# Nanobody mutations at the surface of a Halomonadaceae Rieske domain

The nanobody covers a surface made mostly of β-strands and neighbouring loops on its target, a Rieske domain-containing protein from Halomonadaceae. This surface presents a mix of nonpolar side chains, acidic groups and backbone atoms available for hydrogen bonding.

Target sequence: MHDAWRNYANAPQEGAIVCPSNVIQEGKSHCLEIINNDGSFPVIATRIEGAIYCYVNACPHQYLPLNYRSDSIISSDGSRLLCSAHGAAFDIKTGNCLTGAFDKLDAIPVFEDQEGNVCIG

Starting nanobody: EVQLVESGGGLVQPGGSLTLSCAASGFMSSFSAVAWYRQAPGKKRELVAGVNSLGFAIYMDSVKGRFTISRDNAKNSVYLQMNSLRAEDTAVYYCAAPERGSGGFNYWGQGTLVTVSS

The predicted pose of the binder on its target:
């Protein structure tokens, strides 16, 4: 379960670079793709209180991206990720579903390397 | 309907340069990523370079320092500048873009042939 991101068809290898850390702005969510030889892998990266939280951009219901209908996927108080297709809400720091008994977002562990990049780890 | 069209391929000598272009019929800024792939005869298609919506570019190891990907959203175009070309770079080059959140590239161009030969 905590390794669910590895089961996606285009899952990146550990150490793959997501993006430079400085492009992920505090209090903002960024929907992006990690590009690899097998295709693209959709990711949400959010910075809250300096820490970066990454999830597979797939809502557990039907695996639609959270930004399917709108790129406005962070709540006004900055604490939740919002699925624009179905209205589910998820805790940014844990990925837990807050609006029902649905599964949580698939977390992706990340770290910053010595060159200032966010990497899958 | 989104269409991707590659251009700029041709015959070039080893050490030469080419610029490939990929034009989109939709808004290029709506793609979360754009990538160039290539396929030589009898070989598996391989990623050459890609750029995501944040402007971060990646390259396969064999082309790092020789190729540069860029996107120009105002012109609805993506470019691949290829320098110091080698015979091993001979292939059909495709640009590709994902449908939002699909986990793969759904839009592909028809390809443009690059031949590196003496």
């Amino acid at each position: 379960m905590h390794d669910a991101w590895r089961n996606y068809a285009n899952a990146p290898q550990e150490g793959a670079i997501v993006c430079p850390s400085n492009v992920i702005q505090e209090g903002k969510s960024h929907c992006l793709e990690i590009i690899n030889n097998d295709g693209s892998f959709p990711v949400i990266a959010t910075r809250i209180e300096g820490a970066i939280y990454c999830y597979v951009n797939a809502c557990p219901h039907q695996y639609l991206p959270l930004n399917y209908r709108s790129d406005s996927i962070i709540s006004s108080d900055g604490s939740r990720l919002l699925c624009s297709a179905h209205g589910a809400a998820f805790d940014i720091k844990t990925g837990n579903c807050l609006t029902g008994a649905f599964d949580k977002l698939d977390a992706i562990p990340v770290f910053e390397d010595q060159e200032g990049n966010v990497c899958i780890g | 309907e989104v269409q991707l069209v590659e251009s700029g391929g041709g015959l070039v000598q080893p050490g030469g340069s080419l610029t490939l272009s990929c034009a989109a019929s939709g808004f290029m800024s709506s793609f979360s990523a754009v990538a160039w792939y290539r396929q030589a005869p009898g070989k598996k298609r391989e990623l050459v370079a890609g750029v995501n919506s944040l402007g971060f570019a990646i390259y396969m190891d064999s082309v790092k320092g020789r190729f540069t990907i860029s996107r120009d959203n105002a012109k609805n175009s993506v470019y691949l500048q290829m320098n110091s070309l080698r015979a091993e770079d001979t292939a059909v080059y495709y640009c590709a873009a994902p449908e939002r959140g699909s986990g793969g590239f759904n839009y592909w161009g028809q390809g443009t042939l690059v031949t590196v030969s003496s």

All structures and mutation effects described here come from computation, and none from laboratory measurement. Residues are numbered sequentially along each chain, without an antibody numbering scheme. Each trial is compared with the parent, the best design up to that point, and its mutations are carried forward only where stated.

## CDR3 and the target surface beneath it

Trial 1 tests F105Y in CDR3, which is predicted to impair binding severely. In the parent, Phe105 rests against target Ile35, Gly39 and Ser40, whereas the variant cannot be placed reliably on the target. Tyrosine adds only a hydroxyl, so the site may lack either the room or a polar partner for that group.

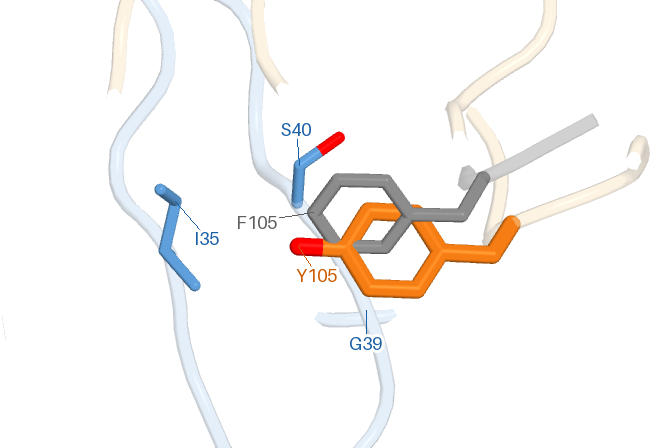
F105Y beside target Ile35, Gly39 and Ser40, with the old side chain in gray, the new one in orange and target residues in blue. In every panel, a dashed line is a polar contact in that particular model; some don't hold up in repeat predictions, and the text doesn't count them.

In trial 2, G103T is predicted to improve binding. Thr103 keeps the glycine's backbone hydrogen bond to target Asn10 and adds packing against target Ala9 and Pro42. In CDR2, Asn52 and Ser53 also gain contacts with target Glu33. A side chain at position 103 probably helps by covering surface that glycine leaves open. This variant becomes the parent.

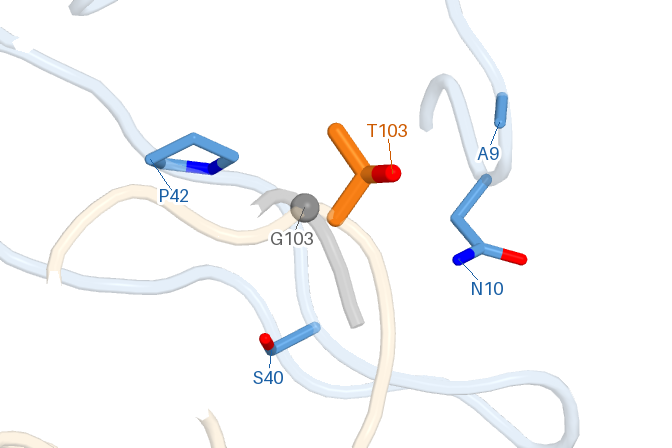
G103T with target Ala9, Asn10, Ser40 and Pro42.

## CDR2 against the target strands

The F56V mutation of trial 3 is predicted to impair binding. Binder Phe56 lies across target Ile17, Cys19 and Pro20, and the shorter valine no longer reaches Ile17. The contacts that binder Asn52 and Ser53 gained with target Glu33 disappear as well, which suggests that the effect spreads along CDR2.

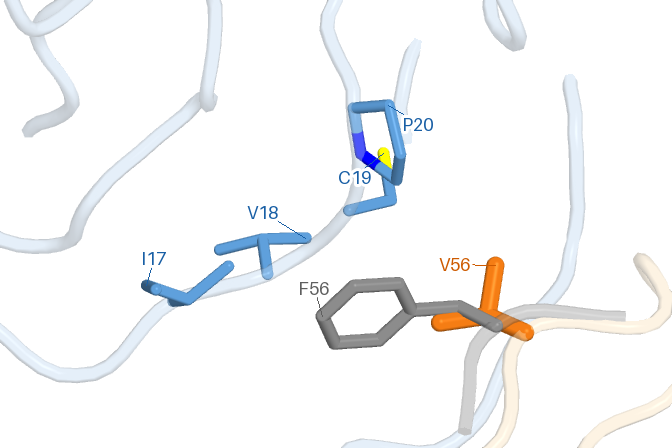
F56V with target Ile17, Val18, Cys19 and Pro20.

Trial 4, V51Y, is predicted to leave binding essentially unchanged. Valine and tyrosine both only graze target Ile35, so the large ring adds little to the interface. Binder Phe56 loses its contact with target Cys19 at no evident cost.

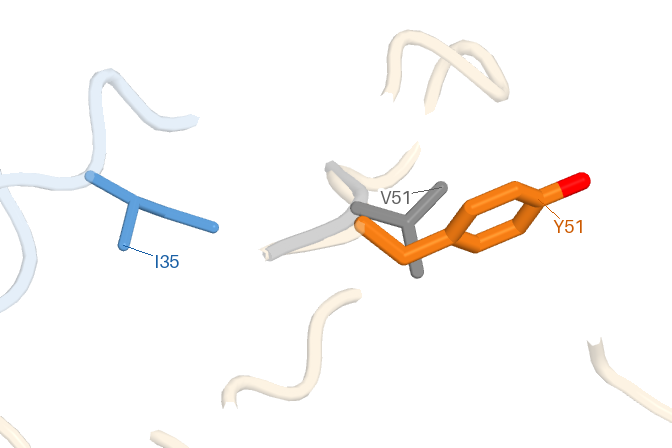
V51Y near target Ile35.

At the next position, N52K in trial 5 is predicted to impair binding greatly. Binder Asn52 sits against target Glu33 and hydrogen-bonds to its backbone, and the lysine variant yields no dependable model of the complex. Although lysine might seem a good partner for glutamate, its long side chain is probably a poor substitute for a compact amide held close to the main chain.

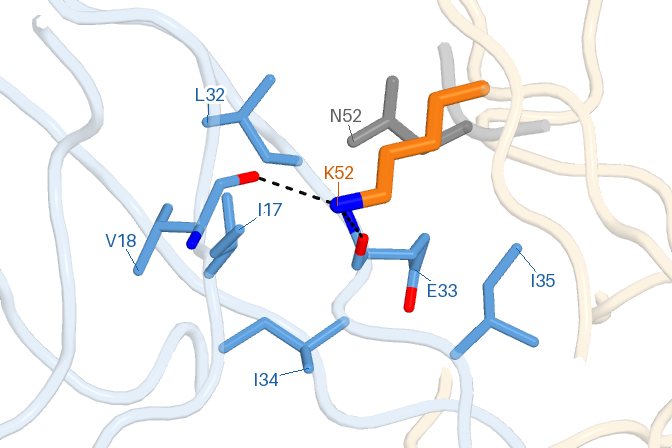
N52K with target Ile17, Val18 and Leu32 through Ile35.

Trial 6 introduces F56L, with no appreciable change in predicted binding. Like valine, leucine keeps target Cys19 and Pro20 and gives up Ile17, while binder Leu54 loses target His30. The missing Ile17 contact therefore cannot by itself explain the valine result. Leucine's greater reach or lack of β-branching may suit the loop better.

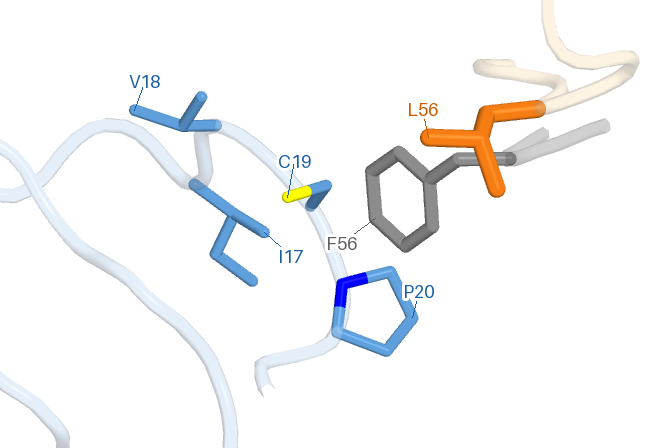
F56L with target Ile17, Val18, Cys19 and Pro20.

With L54I, in trial 7, binding is predicted to stay about the same. The parent's Leu54 contacts target His30 and Leu32, while isoleucine retains Leu32 and exchanges His30 for target Cys19 and Val23. This largely nonpolar patch appears to accept either shape.

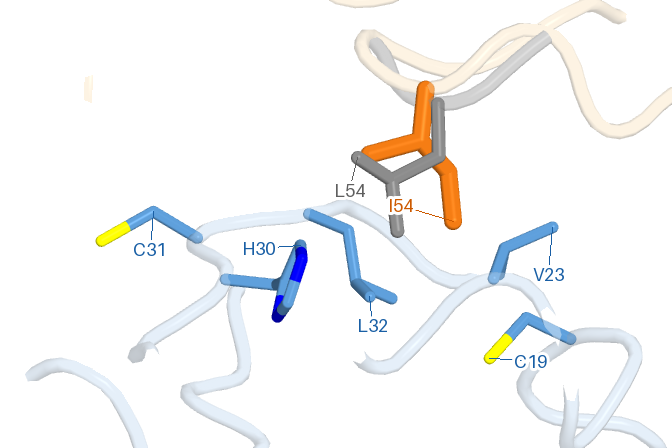
L54I with target Cys19, Val23, His30, Cys31 and Leu32.

## CDR2 and CDR3 around target Glu33 and Pro42

Trial 8 combines S53T in CDR2 with P98V in CDR3, and the pair is predicted to have little effect on binding. Binder Ser53 hydrogen-bonds to target Glu33 and to the backbone of target Cys31, whereas threonine merely brushes Cys31. Position 98 shifts its packing from target Ser40 to Glu33. Binder Asn52 and Thr103 lose some packing, and binder Arg100 loses its hydrogen bond to the backbone of target Asn67. The new valine contact may offset these losses, but the two mutations cannot be separated.

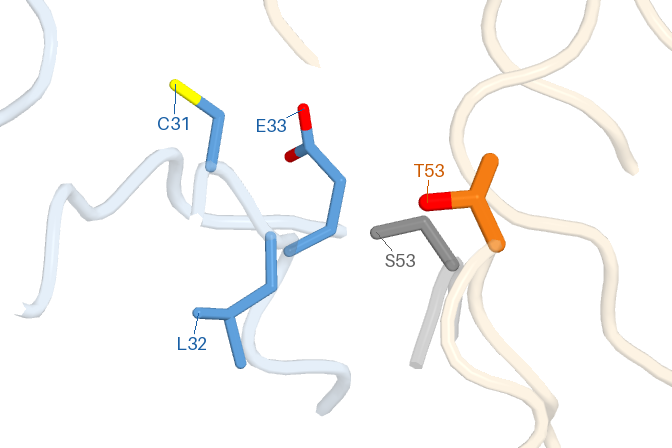
S53T with target Cys31, Leu32 and Glu33.

T103N, the mutation in trial 9, is predicted to improve binding. Asn103 remains against target Pro42 but lacks the threonine's packing with target Ala9 and its backbone hydrogen bond to target Asn10. These contacts do not account for the gain. The variant is the new parent.

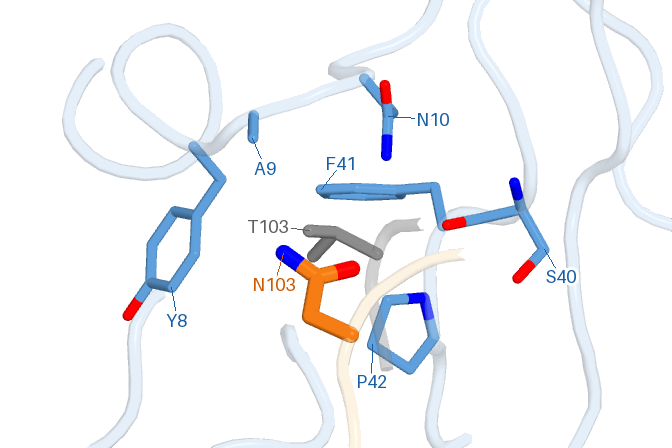
T103N with target Tyr8 through Asn10 and Ser40 through Pro42.

In trial 10, S53M is predicted to impair binding sharply. The parent's serine bonds to target Cys31 and Glu33, and with methionine no trustworthy arrangement of the two proteins emerges. A long nonpolar side chain cannot replace the hydroxyl's hydrogen bonds and may be too bulky so close to the target strand.

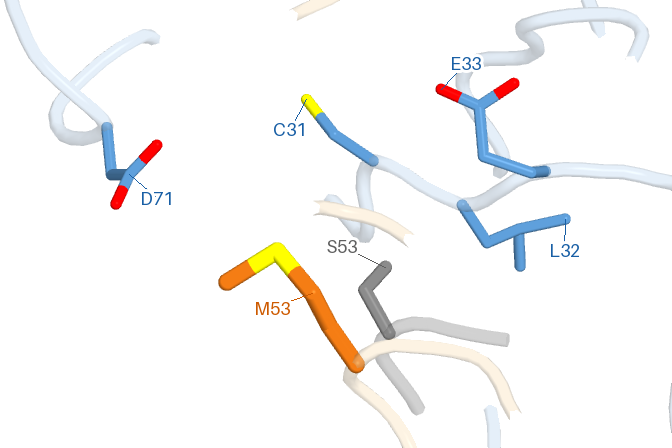
S53M with target Cys31, Leu32, Glu33 and Asp71.

Trial 11 pairs S53N with L54F and is predicted to impair binding by a wide margin. Asn53 loses the serine's hydrogen bonds and scarcely meets target Cys31. Phe54 covers target Val23, His30 and Leu32, as leucine does in this parent. Added contacts from binder Ser32 to target Glu33 and from binder Ala33 to target Ile35 do not compensate. Because the Thr53 variant loses the same hydrogen bonds without a net penalty, extra bulk at either position may contribute here.

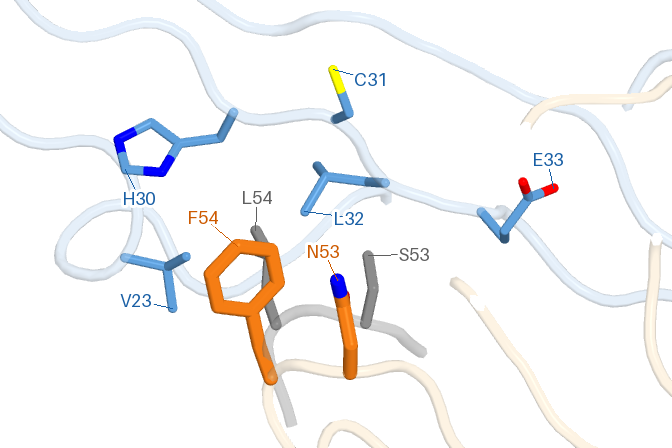
S53N and L54F with target Val23 and His30 through Glu33.

Trial 12 makes the single mutation P98G, which is predicted to improve binding. In this parent, Pro98 has only marginal contact with target Ser40, and glycine has no persistent contact at all. Binder Leu54 also loses target His30, so direct contacts offer no explanation. Removing the proline ring may let CDR3 settle more favourably. Gly98 is carried forward.

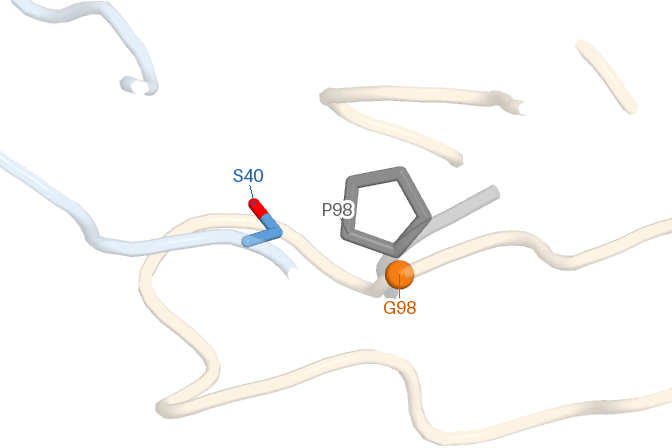
P98G near target Ser40.

Together, E99D and N103F in trial 13 are predicted to improve binding. Neither acidic residue at position 99 holds a contact with the target. Asn103, which in the current parent hydrogen-bonds to target Asn10, gives way to a ring that nestles among target Tyr8, Phe41, Pro42, Val56 and Ala58. The backbone of binder Gly104 gains a hydrogen bond to target Ser40, and binder Leu54 regains target His30. Burial of this hydrophobic patch is a plausible cause, although no variant isolates it from E99D. Both mutations pass into the parent.

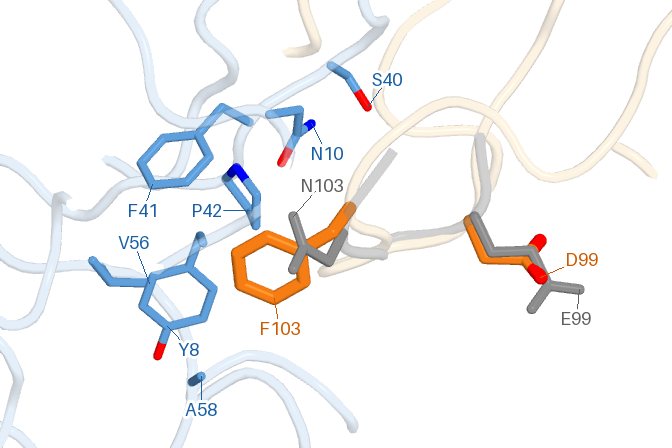
E99D and N103F with target Tyr8, Asn10, Ser40, Phe41, Pro42, Val56 and Ala58.

## Positions facing target Glu33 and Ile35

Trial 14 tests S32A in CDR1, and predicted binding holds level. Alanine removes the serine's hydrogen bond to target Glu33 and leaves only a glancing contact, while binder Phe103 loses target Ala58. The hydrogen bond seems to contribute little, perhaps because water can replace it.

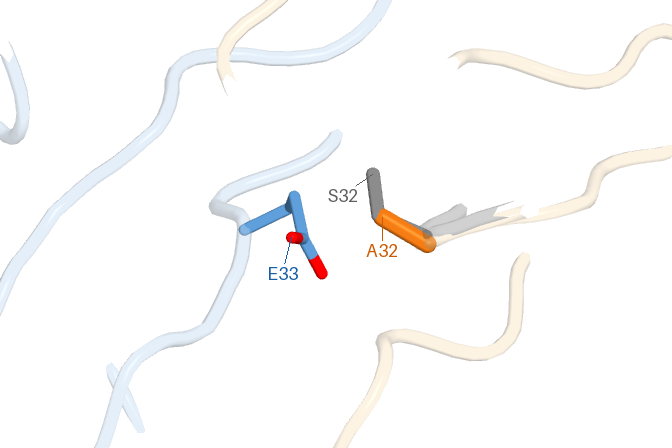
S32A beside target Glu33.

In trial 15, S32G is predicted to make no real difference to binding. Glycine likewise forfeits the bond to target Glu33, and binder Gly104 loses a backbone hydrogen bond to target Ser40. The result supports the view that the Ser32 hydroxyl is dispensable.

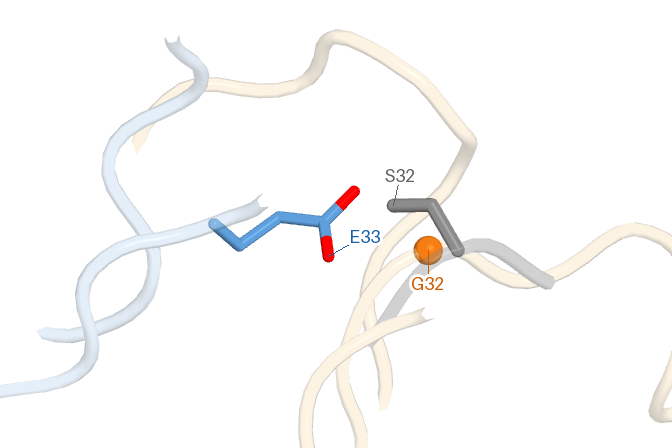
S32G beside target Glu33.

The combination of G50S in CDR2 and F105L in CDR3, trial 16, is predicted to impair binding strongly. Ser50 presses against target Ile35, which glycine hardly reaches. Leu105 keeps target Gly39 and Ser40 but loses the phenylalanine's contact with Ile35. Binder Ile58 also comes away from target Ile35, and hydrogen bonds are lost from binder Tyr37 to the target Gly39 backbone and from binder Gly104 to target Ser40. Crowding by serine, loss of the ring, or both could disturb this region.

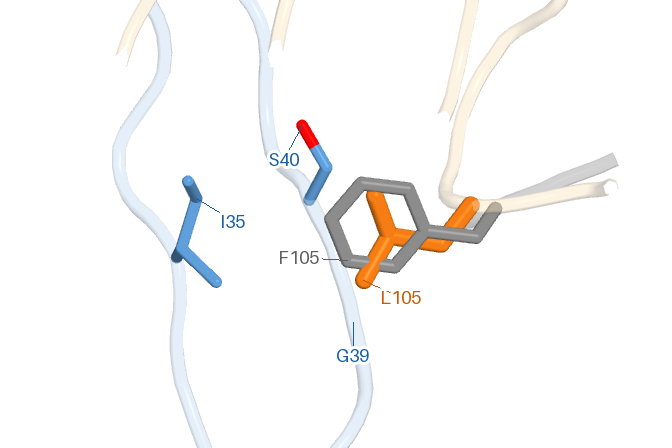
F105L with target Ile35, Gly39 and Ser40.

Trial 17 introduces A35W in CDR1 and F103W in CDR3, a pair predicted to impair binding severely. In the parent, binder Ala35 lies just within reach of target Ile35, and binder Phe103 occupies the patch around target Phe41 and Pro42. The variant has no reliably modelled position on the target. Either tryptophan could be too large for its site, and the trial does not show which matters.

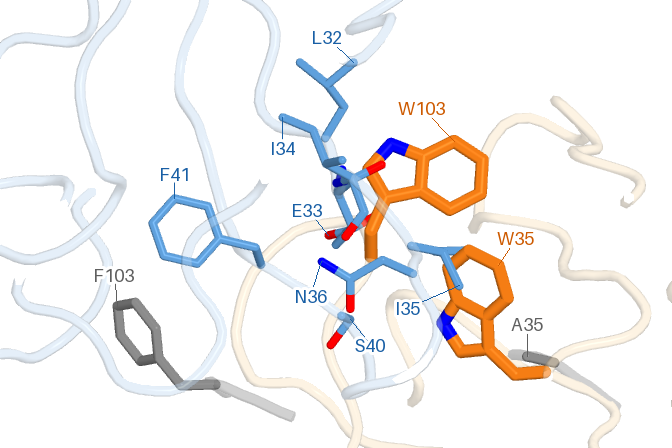
A35W and F103W laid onto the parent's pose, with target Leu32 through Asn36, Ser40 and Phe41.

S32K, in trial 18, is predicted to impair binding. Lysine gives up the serine's hydrogen bond and only skims target Glu33 and Asp71, forming no salt bridge with either. Binder Leu54 also loses target His30. Since alanine and glycine tolerate the missing bond, the penalty more likely reflects lysine's size or its unpaired charge.

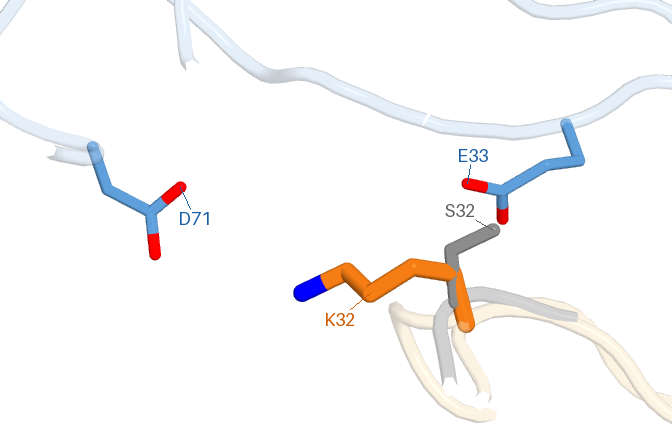
S32K with target Glu33 and Asp71.

Trial 19, V51I, is predicted to leave binding much as it is. Isoleucine, like valine and tyrosine, makes only faint contact with target Ile35, consistent with a side chain that has little part in the interface.

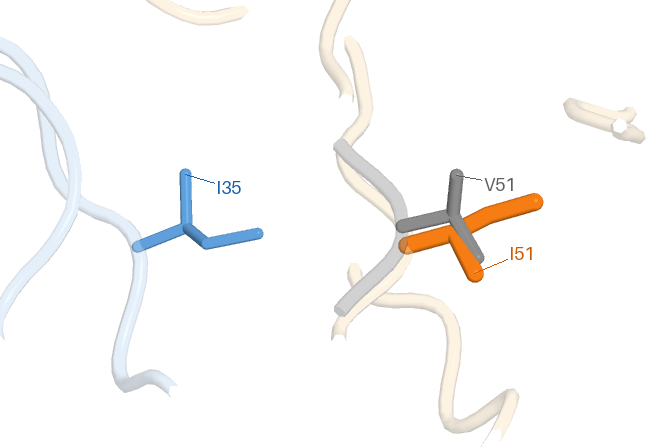
V51I near target Ile35.

## The interface as a whole

The best design is the variant from trial 13. It differs from the starting nanobody by P98G, E99D and G103F, all in CDR3, and is predicted to bind far better.

Final nanobody: EVQLVESGGGLVQPGGSLTLSCAASGFMSSFSAVAWYRQAPGKKRELVAGVNSLGFAIYMDSVKGRFTISRDNAKNSVYLQMNSLRAEDTAVYYCAAGDRGSFGFNYWGQGTLVTVSS

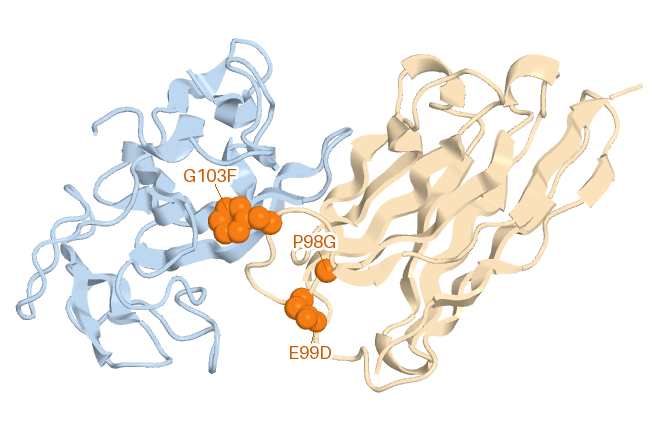
The final complex, with the target in pale blue, the binder in pale orange and side chains that differ from the start as orange spheres.

The predictions favour a binder that combines hydrophobic packing with hydrogen bonds to the target backbone. In CDR3, they favour phenylalanine at position 103, over target Tyr8, Phe41, Pro42, Val56 and Ala58, in a loop that also carries Gly98 and Asp99. They also favour keeping Phe105 against target Ile35, Gly39 and Ser40, while the backbones of binder Ser102 and Gly104 bond to target Ser40.

In CDR2, the preferred residues are compact and polar at positions 52 and 53, where asparagine and serine engage the target strand from Cys31 to Glu33. Nonpolar residues suit the neighbouring sites, with leucine or isoleucine at 54 and phenylalanine or leucine at 56. Position 51 accepts each residue tried, and position 32 in CDR1 accepts small ones. Binder Ala33, Tyr37, Leu47 and Ile58 line the target segment from Glu33 to Gly39, and binder Arg100 forms a salt bridge with target Asp71, although no trial tests these positions.

The predictions disfavour lysine at 32 or 52 despite the acidic target residues nearby, as well as methionine at 53, valine at 56 and tyrosine at 105. They also argue against S53N with L54F, G50S with F105L, and A35W with F103W, each judged only as a pair. Overall, added bulk appears best placed on the open hydrophobic patch around target Pro42, and poorly placed where small binder residues already hydrogen-bond to the target strand.